# Substitutions in a minibinder against a RelE/ParE family toxin

The target is a RelE/ParE family toxin from a type II toxin-antitoxin system of Flavobacteriales. Its binding site combines a helical region with neighboring loops, offering both hydrophobic and polar side chains.

Target sequence: MEYFIEISEEAKANIEEALNYYSVISTSLKDRFEAELSKSIDLLSKNPLQHQIRYRKIRIAFTSVFPYGIHYIVENEYVYIFNILHTKRFFK

Starting binder, 63 residues: SREELLELISDIIEIMEENGVPEDVIDDAKKLYDKIKSGDIDLEKAAKIIFVFFEYLVNYINQ

Predicted complex (target, then binder):
Amino acid sequence: MEYFIEISEEAKANIEEALNYYSVISTSLKDRFEAELSKSIDLLSKNPLQHQIRYRKIRIAFTSVFPYGIHYIVENEYVYIFNILHTKRFFK
Amino acid sequence: SREELLELISDIIEIMEENGVPEDVIDDAKKLYDKIKSGDIDLEKAAKIIFVFFEYLVNYINQ
Repeated sequence: MEYFIEISEEAKANIEEALNYYSVISTSLKDRFEAELSKSIDLLSKNPLQHQIRYRKIRIAFTSVFPYGIHYIVENEYVYIFNILHTKRFFK
Repeated sequence: SREELLELISDIIEIMEENGVPEDVIDDAKKLYDKIKSGDIDLEKAAKIIFVFFEYLVNYINQ
């Protein structure tokens, strides 16, 4: 069964911010981040319940090579993505 | 120093090549090397970008 994906305005802003961050650094990293994020969201449309509920119905799916968490809830046939956030920010 | 950054990005590129990192990523790292060598980039900015490539490499190896 496939779920419908809804992306909040805040999550859309998170995506734009991340794309801009990588685009200034490297076109290849930006393209690969975008592809990895798209793949991660596609997997959520197919099996969103595999990730444990963390707090107040919120679940987190982590991207693989890029350090981002997709914060979402599942209601009926919908996956509501509220935020896409960097998992860590290290000052070095 | 410029010399230290050139050595660091060169090492990162070599490790990327050894571990099969996609060529488009390696090419972008090589472009950064060239900008550092020619002086076409601020060294503090270059250091921050080197860290982004390093982070990608570590995660790529550990996936």

Helix 3 of the starting binder places I49 and V52 against target I25, F53 against target L29, and Y56 against target L29, V65 and F66. Binder N59 and Q63 also meet target V65. On helix 2, binder V25 touches target L29, while binder D24 and D28 make polar contacts among target S26, S28 and R32.

All structures and binding changes described here are computed, not measured experimentally. Each mutant is made from, and compared with, the best design so far, called the incumbent. Substitutions always refer to the binder.

## 1. F53A

F53A, when compared with the incumbent, produces looser predicted binding. The helix 3 phenylalanine rests on target L29, whereas the mutant cannot be placed reliably on the target. Alanine is probably too small to cover this hydrophobic surface.

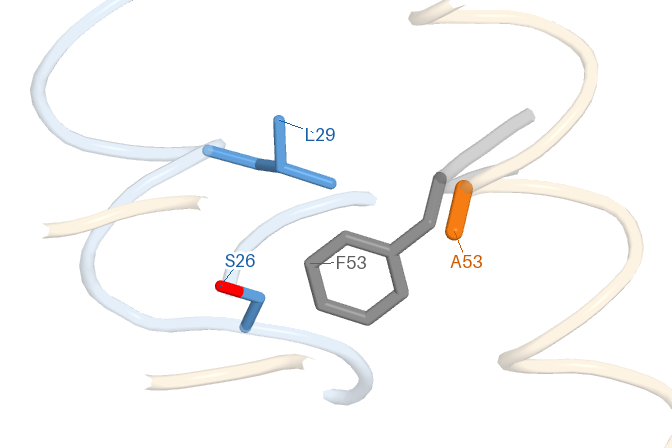
F53A beside target S26 and L29, with the old side chain gray, the new one orange and target residues blue. Only one of the repeated predictions is pictured each time, with dashes for its possible hydrogen bonds; the text goes by what most predictions agree on, which may be fewer bonds.

## 2. D24E

The predicted effect of D24E on binding is a reduction. In helix 2, D24 forms a salt bridge with target R32 and a backbone hydrogen bond to target S28. Glutamate keeps the charge but adds a methylene, so reach may matter here, although the mutant's pose is too uncertain to confirm this.

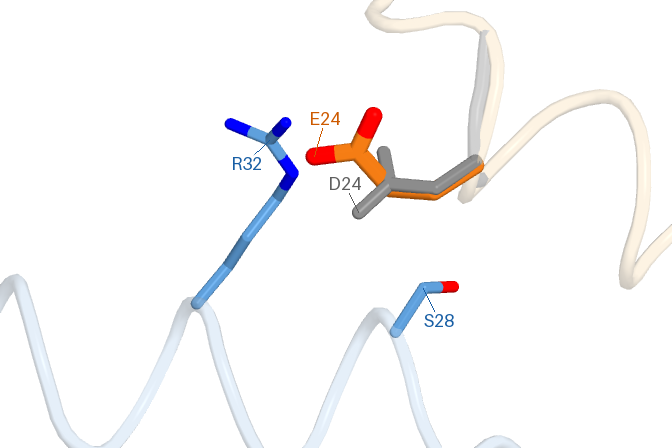
D24E superimposed on the earlier design's pose, with target S28 and R32.

## 3. V52E

The V52E mutant's predicted affinity for the target decreases. V52 lies in helix 3 against target I25, and no dependable pose emerges with glutamate. A likely cost is the loss of water from a carboxylate brought against a nonpolar side chain.

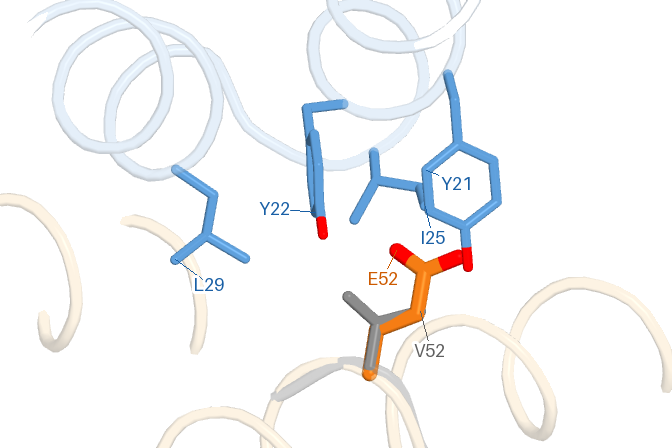
V52E overlaid on the earlier design's pose, with target Y21, Y22, I25 and L29.

## 4. V25Q and F51Q

Together, V25Q and F51Q produce looser predicted binding. V25 in helix 2 contacts target L29, while F51 in helix 3 has no consistent partner. The mutant's placement is unresolved. A polar amide may suit target L29 poorly, but the two substitutions cannot be judged separately.

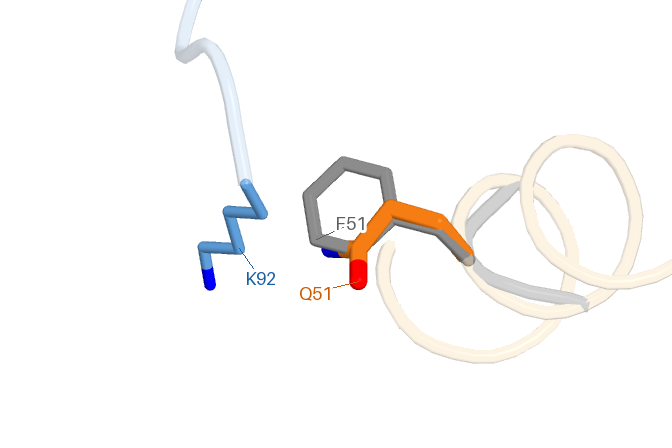
F51Q superimposed on the earlier design's pose, with target K92.

## 5. V25P and I49Y

The combined effect of V25P and I49Y is a reduction in modelled binding. The original side chains meet target L29 and I25, respectively, and the mutant's contacts cannot be assigned with confidence. Proline could distort helix 2, or tyrosine could crowd the helix 3 contact. The starting design remains the incumbent.

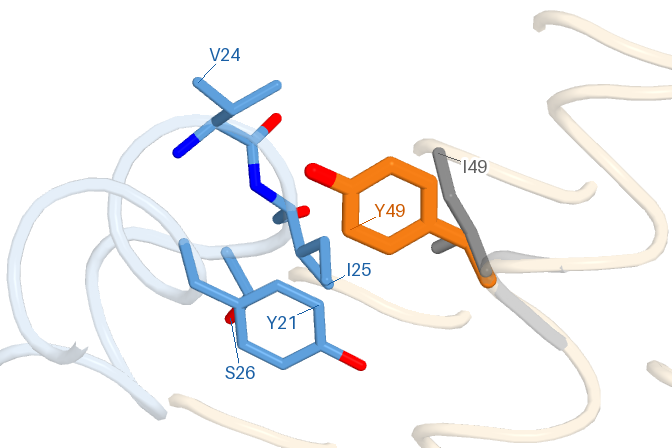
I49Y overlaid on the earlier design's pose, with target Y21, V24, I25 and S26.

## 6. N59G

The N59G mutant's predicted affinity increases greatly. Near the end of helix 3, N59 lies against target V65 and hydrogen-bonds to its backbone, whereas glycine only grazes target S64 and V65. Elsewhere, binder V52 gains contact with target Y22, and binder E55 with target P67. Removing the side chain may let the helix settle more favorably, outweighing the lost hydrogen bond. N59G is carried forward.

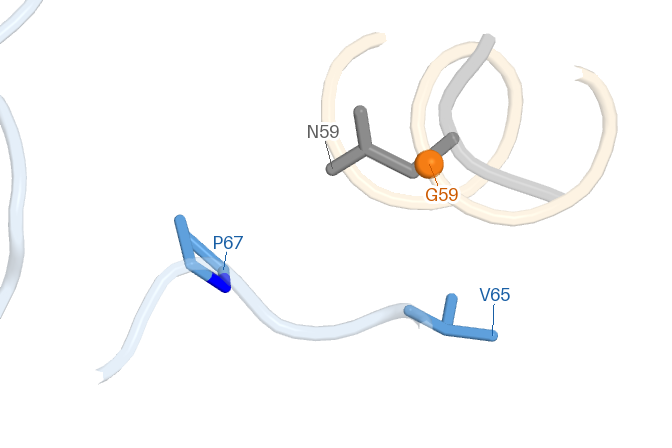
N59G with target V65 and P67.

## 7. E55Q

E55Q produces looser predicted binding than the new incumbent. The helix 3 glutamate rests against target P67, while glutamine only brushes target K88. Binder F53 also loses contact with target S26. Because the two side chains are similar in size, the negative charge may help position this part of the helix.

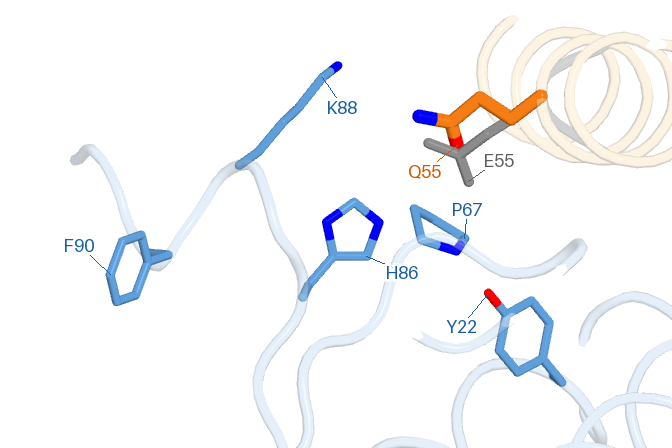
E55Q with target Y22, P67, H86, K88 and F90.

## 8. Q63F

The predicted effect of Q63F on binding is a large reduction. In the incumbent, this C-terminal glutamine hydrogen-bonds to target S64 and touches target V65. Phenylalanine contacts both but cannot supply that side-chain hydrogen bond, and binder F53 again leaves target S26. This edge of the site appears to favor a polar partner.

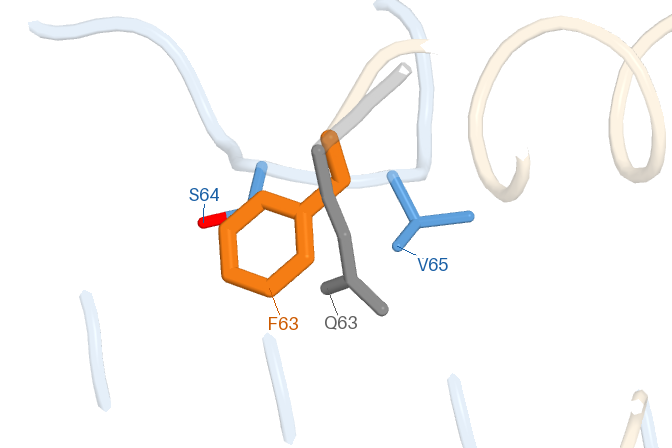
Q63F with target S64 and V65.

## 9. F51Y and F53L

With F51Y and F53L, both in helix 3, predicted affinity decreases. In the incumbent, F51 reaches target F90, but tyrosine finds no lasting contact. F53 covers target S26 and L29, while leucine scarcely reaches the latter. Binder D28 loses its hydrogen bond to the target T27 backbone, although binder V52 gains target Y21. This mutant alone cannot apportion the loss.

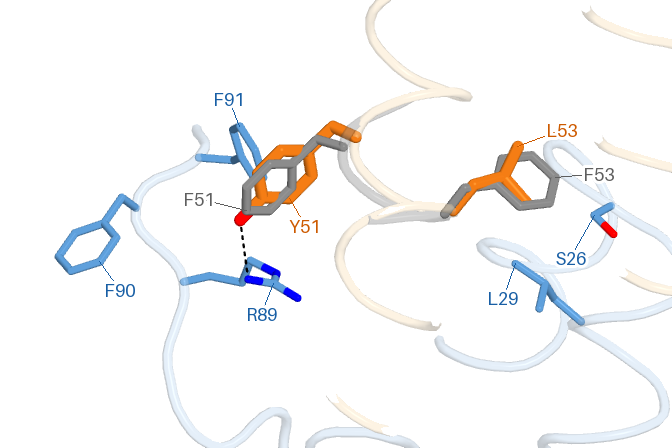
F51Y and F53L with target S26, L29, R89, F90 and F91.

## 10. F53L

F53L alone produces looser predicted binding. Leucine again only skims target L29, and the bond from binder D28 to target T27 disappears. New contacts from binder V52 to target Y21 and from binder E55 to target H86 do not compensate. Taken with F53A, this suggests that the position needs the size or flat face of the ring as well as hydrophobicity.

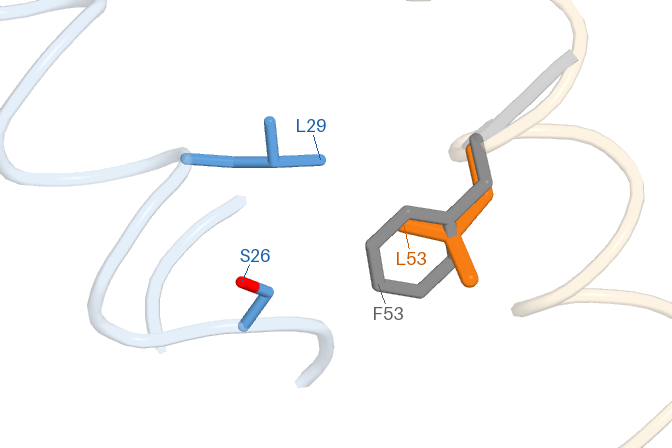
F53L with target S26 and L29.

## 11. E55N

The effect of E55N on computed binding is a reduction. The shorter, neutral side chain trades contact with target P67 for target F90. Both amides tried here give up the charge and the proline contact, so either feature could underlie the preference for glutamate.

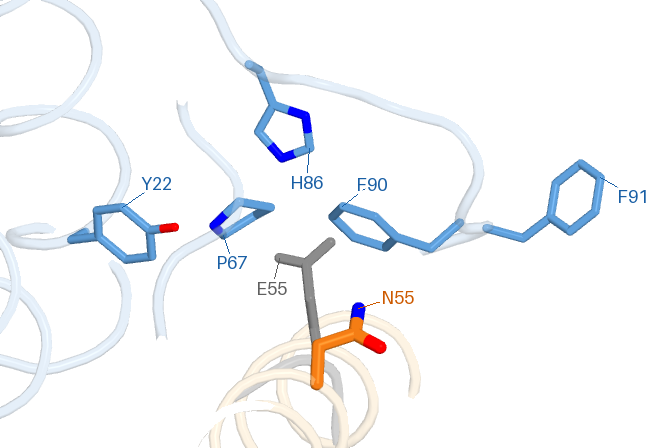
E55N with target Y22, P67, H86, F90 and F91.

## 12. F51V

The F51V mutant's predicted affinity is roughly maintained. Valine preserves the contact with target F90 and adds target F91, while binder V52 picks up target Y21. An aromatic ring thus seems dispensable at binder position 51. With no clear gain, the substitution is not retained.

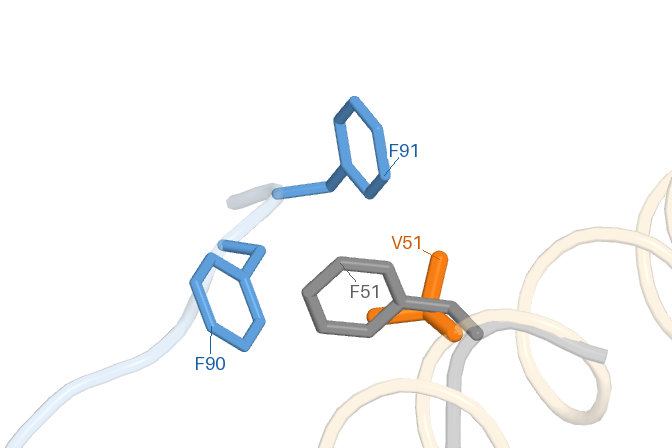
F51V with target F90 and F91.

## 13. Y56I

Y56I produces predicted binding about equivalent to the incumbent's. At this helix 3 position, isoleucine keeps target L29 and F66 but gives up target V65. Binder V52 gains target Y21, while binder D28, F53 and E55 lose contacts with target T27, S26 and P67, respectively. These losses do not explain the neutral result, and they caution against blaming the same losses for earlier declines. The incumbent keeps Y56.

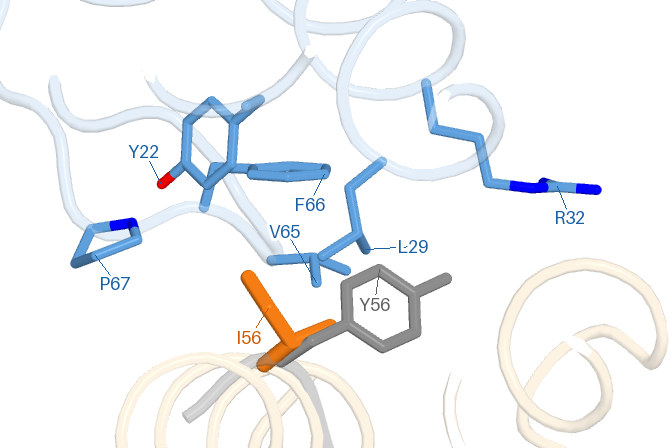
Y56I with target Y22, L29, R32, V65, F66 and P67.

## 14. I15K and G59N

The joint effect of I15K and G59N is a reduction in predicted binding. Position 15, in helix 1, has no persistent target contact with either side chain. The restored asparagine recovers its packing and hydrogen bond at target V65, but binder F53 loses target S26 and binder E55 loses target P67. Given mutant 6, the reversion is the likelier cause.

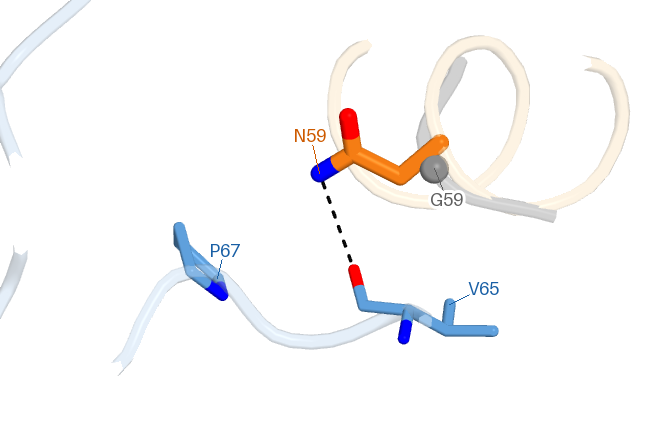
G59N with target V65 and P67.

## 15. I15K

With I15K alone, predicted affinity increases. Neither isoleucine nor lysine consistently engages the target, so contacts do not account for the gain; an effect on the binder's charge or fold is possible. This mutant differs from the previous one only at position 59, which points to G59N as the source of that decline. I15K joins N59G in the incumbent.

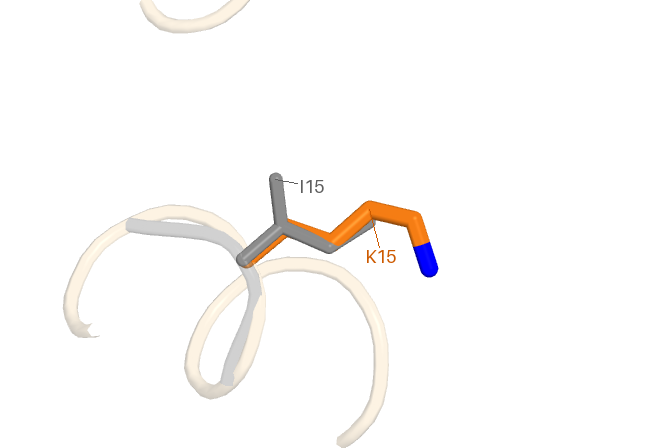
I15K, with no target residue near enough to be drawn.

## 16. I49S and Y60W

I49S and Y60W together produce tighter predicted binding. Both lie in helix 3. Serine largely surrenders the isoleucine's contact with target I25, while tryptophan rests on target V65 as tyrosine does in the incumbent. Binder E55 gains a hydrogen bond to target H86. The larger ring may cover the valine better, or the smaller serine may let the helix adjust, but neither substitution is tested alone. Both are kept.

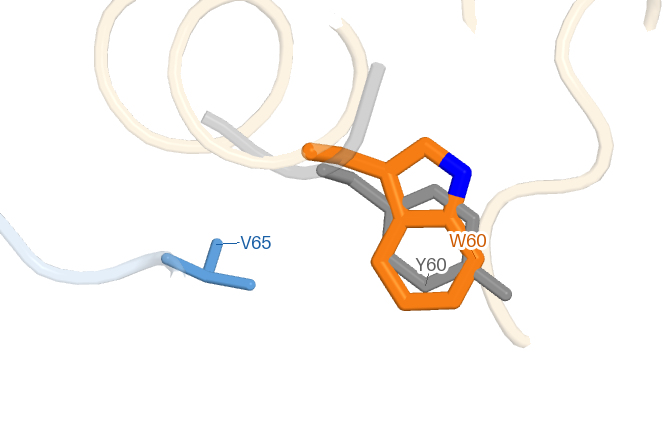
Y60W with target V65.

## Final design and target preferences

The best design carries I15K, I49S, N59G and Y60W. It is predicted to bind far better than the starting binder, with a confidently modelled interface.

Final sequence: SREELLELISDIIEKMEENGVPEDVIDDAKKLYDKIKSGDIDLEKAAKSIFVFFEYLVGWINQ

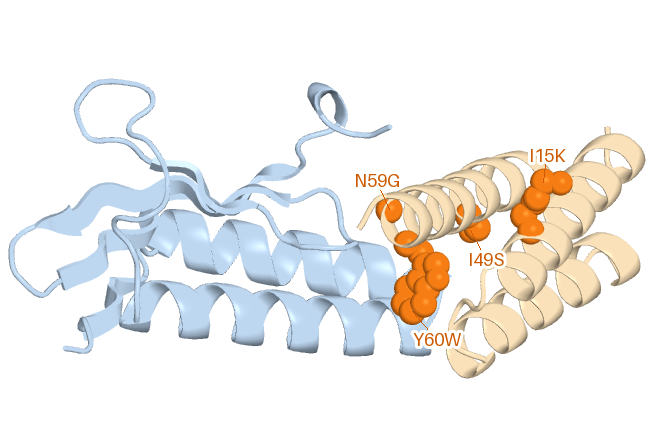
The final complex, with the target pale blue, the binder pale orange and side chains that differ from the start as orange spheres.

The predictions favor a hydrophobic face on binder helix 3. Its V52 meets target Y21, Y22 and I25, its F53 covers target I25, S26 and L29, and its Y56 spans target L29, V65 and F66. Phenylalanine is preferred at binder position 53, whereas position 56 tolerates isoleucine and position 51 valine. Glycine is strongly favored over asparagine at binder position 59, and binder S49 and W60 are favored as a pair.

Polar contacts border this face. Binder D24 pairs with target R32, and binder D28, never varied, hydrogen-bonds to target S26, T27 and S28. Binder E55 bonds to target H86, and binder Q63 to target S64. Within the binder, the predictions argue against shrinking F53, placing a negative charge at 52, lengthening D24, replacing E55 with an amide, restoring N59 and, especially, exchanging the hydrogen-bonding Q63 for phenylalanine.